Designing a minibinder against an endonuclease/exonuclease/phosphatase family protein

The target is an endonuclease/exonuclease/phosphatase family protein from Halarcobacter anaerophilus, possibly a single domain of it.

Target sequence: MKNKFKIATYNIWKDCGKFPQRIHQMPEFLKKLDCICLQEDFESDAFCSSDTINEVLQLEKTTLSIRKKKRNGIVSSSNLTILSKVKPNNIQQLIFDENKEDERGTLIVEITYHEKKILIVNTHLTNIDQKKE

Starting binder sequence: DDDEIEVVVINGSEDPDDDGDPENPPFKTYTMPIDGPTLKPSEPLSPSIEKQLKDLVKKVKKLVGGEKATINILVAVDGEVFFYSVVIPENV

All structures and binding outcomes here were computed, not measured.

1. Computationally, the D3→Q variant bound less well than the parent sequence. In the binder's N-terminal loop, D3 had hydrogen-bonded to target N3 and formed a salt bridge with target K116. Glutamine lacks the charge for that bridge, which may have mattered, but the variant could not be placed reliably on the target.

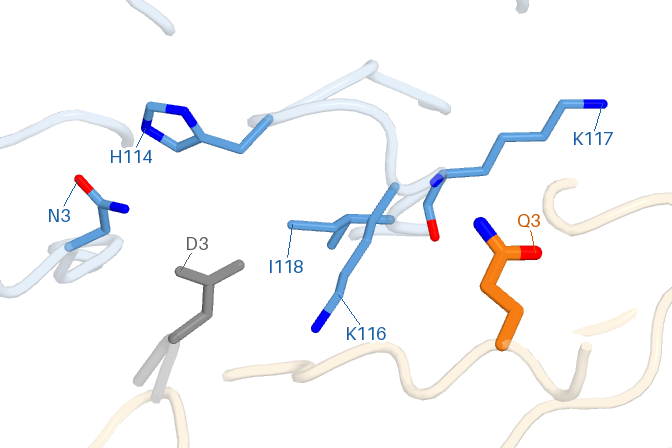
D3→Q overlaid on the parent's pose near target N3 and K116, with the old side chain gray, the new one orange and target residues blue. These views use one predicted model apiece and draw its polar contacts as dashes; some don't hold up in repeat predictions, and the text doesn't count them.

2. With I10→E, predicted binding barely moved. The glutamate, in the binder's first strand, still lay against target Y10 but lost isoleucine's backbone hydrogen bond to target T9. New contacts, including binder E14 with target W13 and binder F27 with target Y10, may have compensated.

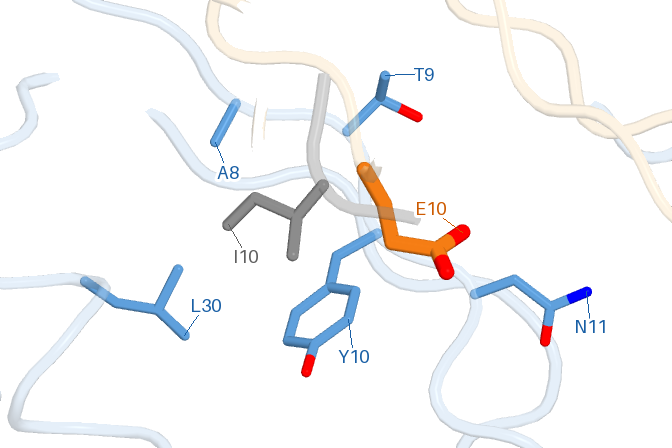
I10→E beside target T9 and Y10.

3. The model judged E6→Q inconsequential. Binder E6 had paired its backbone with target F5 and I7 and made a salt bridge to target K4. The variant docked differently, with Q6 pairing with target K117 and L119, so a similar outcome concealed a different interface.

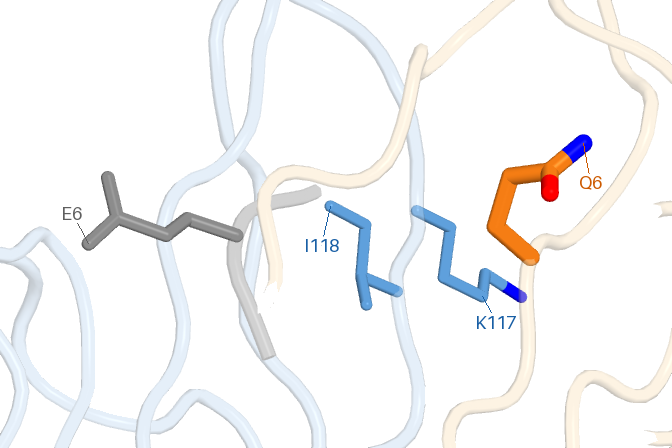
E6→Q near target K117 and I118, with the old binder overlaid on the new pose.

4. The E6→D variant was predicted to bind less well than the parent, and had no dependable pose. Keeping the charge was evidently not enough. Aspartate is shorter than glutamate or glutamine and a poorer strand former, which might have undermined the backbone pairing.

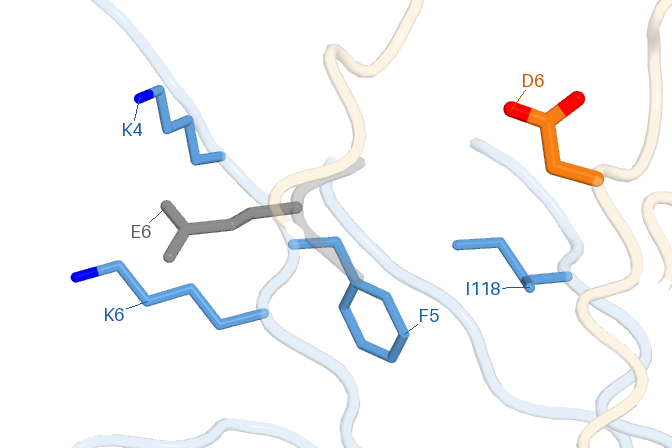
E6→D overlaid on the parent's pose near target K4, F5 and K6.

5. Modelled binding stayed about level after L74→H. In the binder's third strand, L74 had rested against target T9; the more polar histidine found no consistent partner, and the binder docked differently. The contacts did not explain why this cost so little.

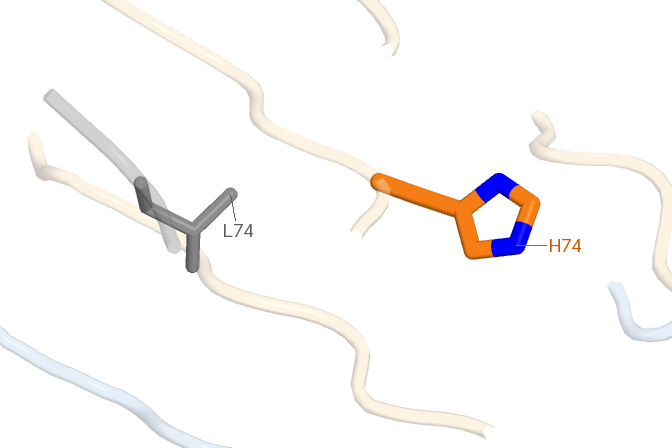
L74→H, with the old binder overlaid on the new pose and no target residue close enough to draw.

6. The predicted effect of E6→H was negligible. As with glutamine, the backbone paired with target K117 and L119, and in the shifted pose binder V8 paired with target L119 and V121. These bonds apparently offset the lost salt bridges, including binder D3 to target K116 and binder E4 to target K2.

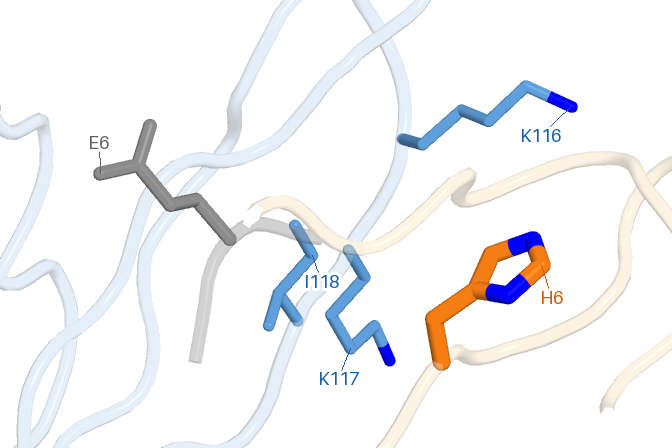
E6→H near target K116, K117 and I118, with the old binder overlaid on the new pose.

7. In the calculation, V77→S bound comparably to the parent. The third-strand valine had touched target N127, whereas serine made no lasting contact. The pose shifted, trading some N-terminal hydrogen bonds for contacts from the binder's helix, where S48 bonded to the backbone of target I128 and I49 met target T126.

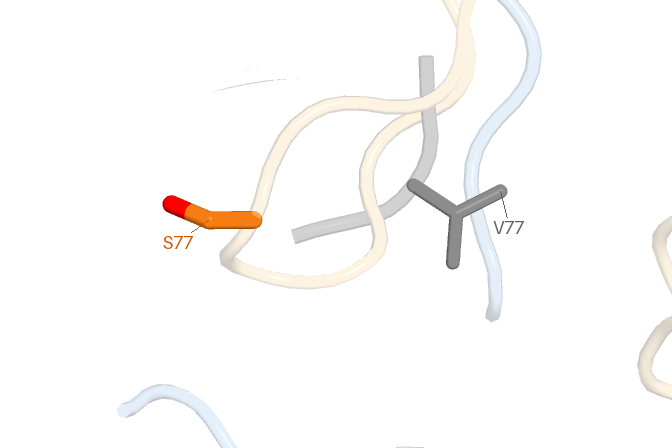
V77→S, with the old binder overlaid on the new pose and no target residue close enough to draw.

8. Predicted binding rose with A76→S, and this variant became the parent sequence. The third-strand alanine had only grazed target H124 and L125. Serine nestled against target Q39 and H124 and made a backbone hydrogen bond with target L125, while binder L74 gained contact with target I7. A small hydroxyl probably suited this polar spot and helped seat the strand.

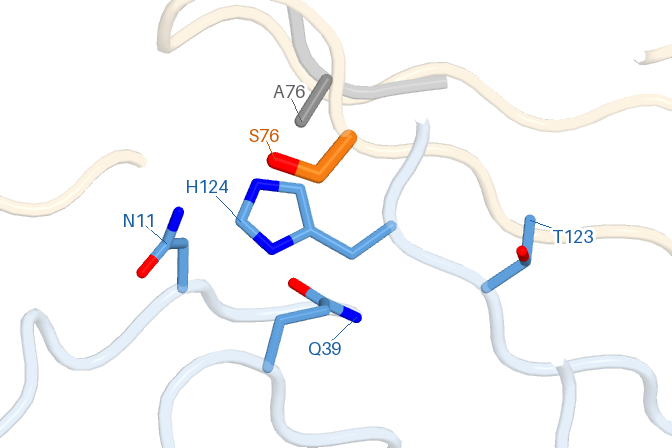
A76→S among target N11, Q39, T123 and H124.

9. The model found G12→N beneficial, and it was carried forward with S76. In the loop after the binder's first strand, glycine had scarcely reached target Y10 and N11; asparagine lay against target Y10 and W13. Binder I34 also gained target Y113, though binder I10 lost target F29. Covering the aromatic residues and restraining a flexible loop could both have helped.

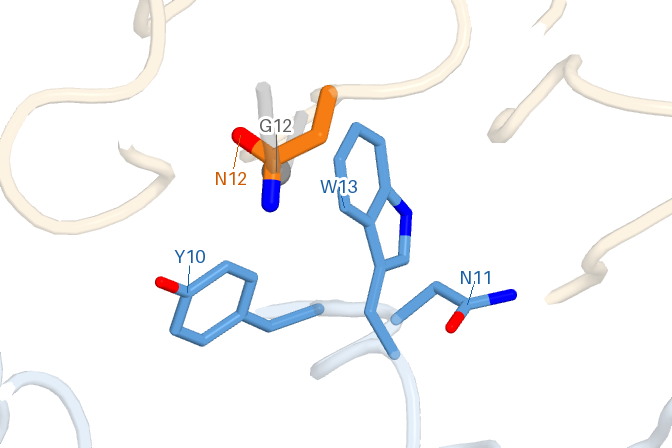
G12→N beside target Y10, N11 and W13.

10. Computationally, S48→D bound much like the parent and was not kept. This residue in the binder's helix exchanged a hydrogen bond from its backbone to target D129 for one to the backbone of target I128. Small gains elsewhere, such as binder D17 against target K18, brought no net benefit.

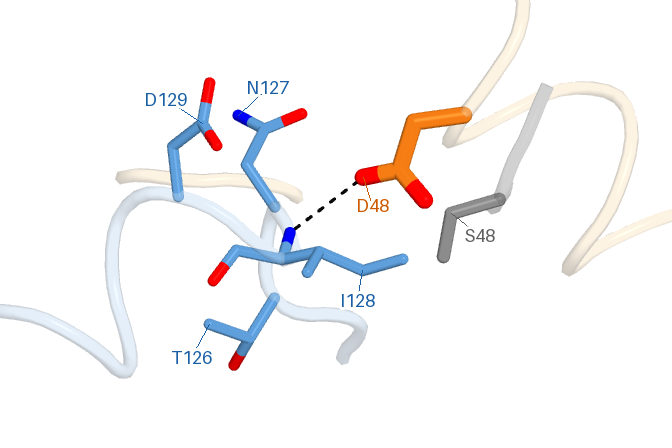
S48→D beside target T126, N127, I128 and D129.

11. Modelled binding improved after V9→E, which joined S76 and N12 in the parent sequence. Both valine and glutamate lay against target T9, and no new salt bridge appeared there. The gain may have been indirect: binder I10 picked up target A8 and F29, and binder V81 reached target Y10.

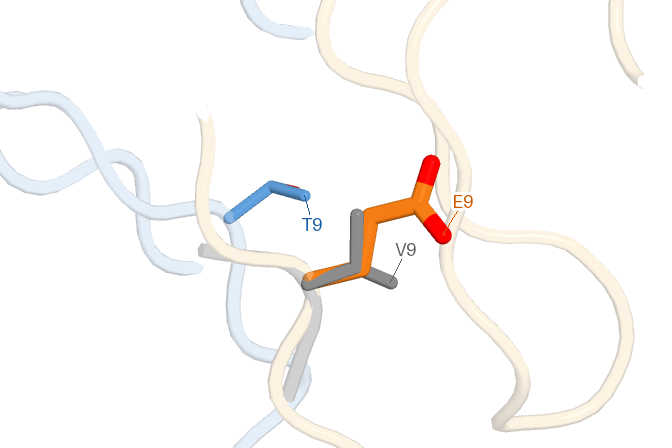
V9→E beside target T9.

12. The prediction for E9→I was unfavorable, so glutamate stayed. Isoleucine also touched target T9, but binder V81 lost target Y10, and a new salt bridge from binder E67 to target K117 did not rescue the variant. Valine and isoleucine are both branched and hydrophobic, suggesting that a flexible polar side chain fitted better here.

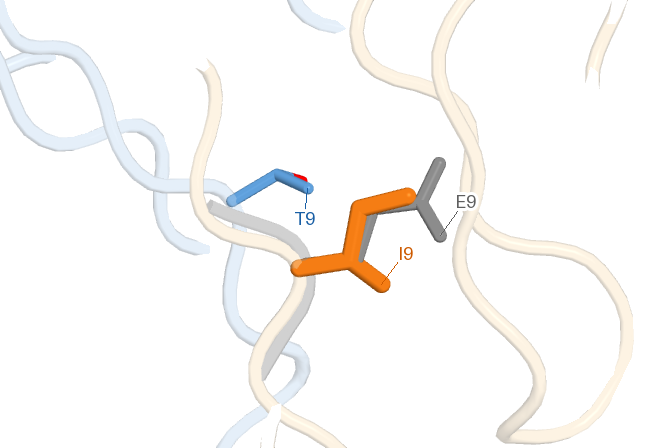
E9→I beside target T9.

13. The V81→N variant was computed to bind less well than the parent. In the binder's fourth strand, valine had touched target T9 and Y10; asparagine kept only T9. Binder D3 also lost contacts with target N3. The polar amide was probably a poorer partner for the tyrosine ring.

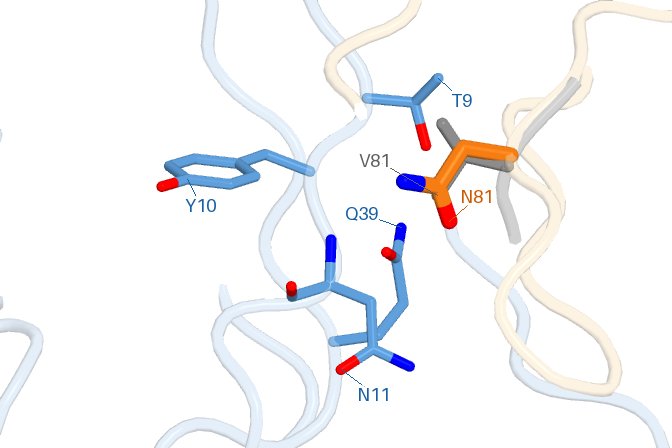
V81→N near target T9, Y10, N11 and Q39.

14. Predicted binding fell sharply with V77→L. Valine had made only glancing contact with target L125 and N127, and leucine settled against L125. Far from the swap, however, binder D3 lost contacts with target N3 and binder E6 lost its salt bridge to target K4. Since serine had been tolerated in an earlier parent, the extra bulk may have disturbed how the strands lined up.

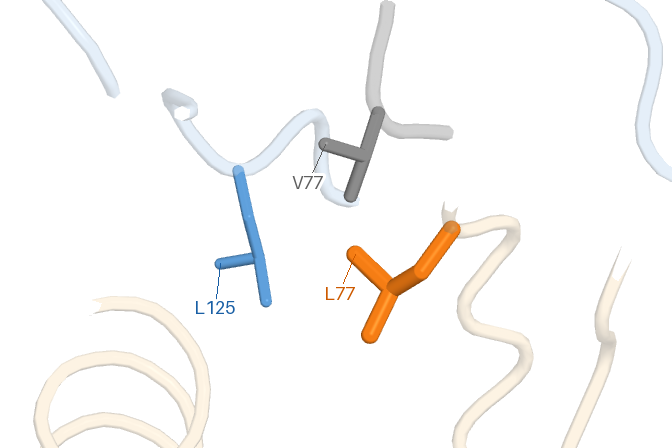
V77→L beside target L125, with the old binder overlaid on the new pose.

15. The model rated N12→P about equal to the parent, which kept asparagine. In this parent, N12 hydrogen-bonded to target Y10 and the backbone of target N11, and touched target W13. Proline retained only contact with Y10. Those bonds thus seemed dispensable, perhaps because proline's rigidity made up for them.

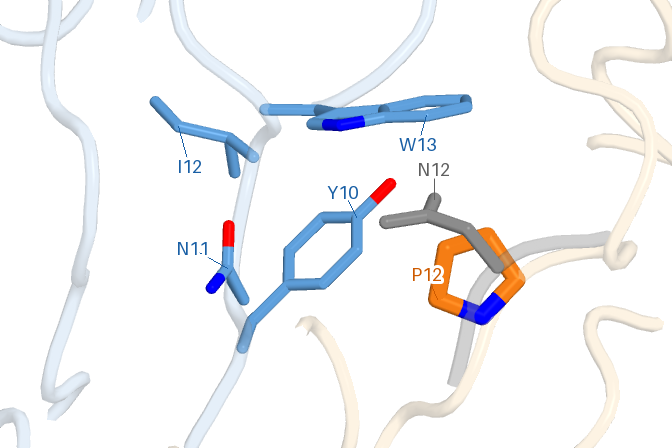
N12→P beside target Y10, N11 and W13.

16. Computationally, D2→S bound comparably to the parent and was not adopted. Both residues merely brushed target K2 from the binder's N-terminal loop, so the charge probably contributed little. A new contact between binder L56 and target V121 made no appreciable difference.

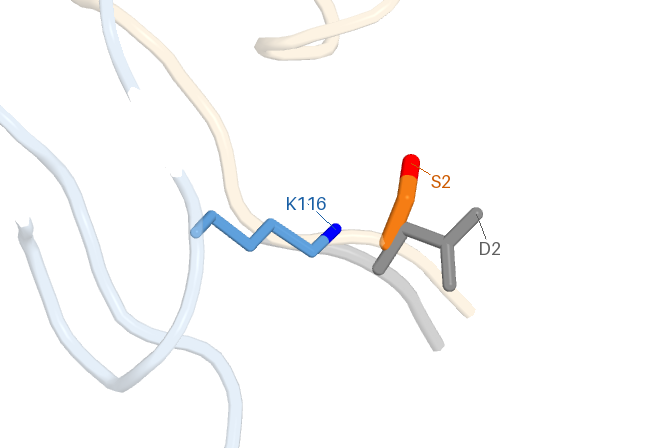
D2→S near target K116.

The best design overall carried V9→E + G12→N + A76→S. It was predicted to bind far better than the starting sequence, with a confidently modelled interface.

Final binder sequence: DDDEIEVVEINNSEDPDDDGDPENPPFKTYTMPIDGPTLKPSEPLSPSIEKQLKDLVKKVKKLVGGEKATINILVSVDGEVFFYSVVIPENV

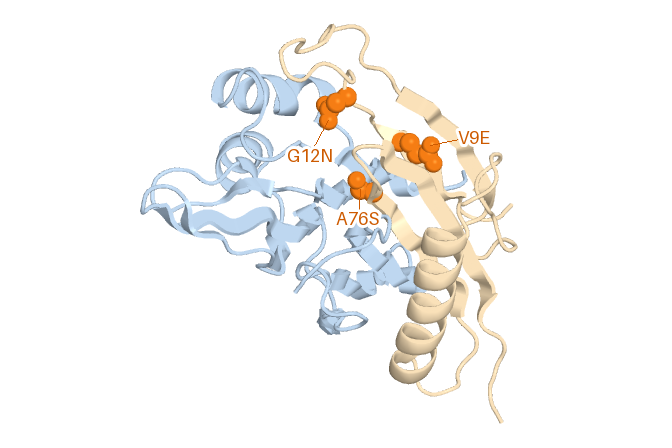
The final complex, with the target pale blue, the binder pale orange and the side chains changed from the start shown as orange spheres.

The predictions favored a binder that paired with two target strands. Binder residues 4, 6, 8 and 10 made backbone hydrogen bonds along target N3 to T9, while residues 72, 74 and 76 did so along target L119 to L125. Hydrophobic side chains filled in around them: binder I5 and V7 met target I7, and I49, L53 and V75 gathered on target L125. At the N-terminal end, acidic E4 and E6 matched target K2 and K4.

Among the binder positions tested, the models preferred a small hydroxyl at 76, where serine finally hydrogen-bonded to target N11, and asparagine or proline at 12, against target Y10. They also favored glutamate at 9, aspartate at 3 and a compact hydrophobic residue at 81. They argued against glutamine at 3, aspartate at 6, valine or isoleucine at 9, asparagine at 81 and, most strongly, leucine at 77. Glutamine or histidine at 6, histidine at 74 and serine at 77 left predicted binding about level but moved the binder, so they are poor choices for preserving this pose.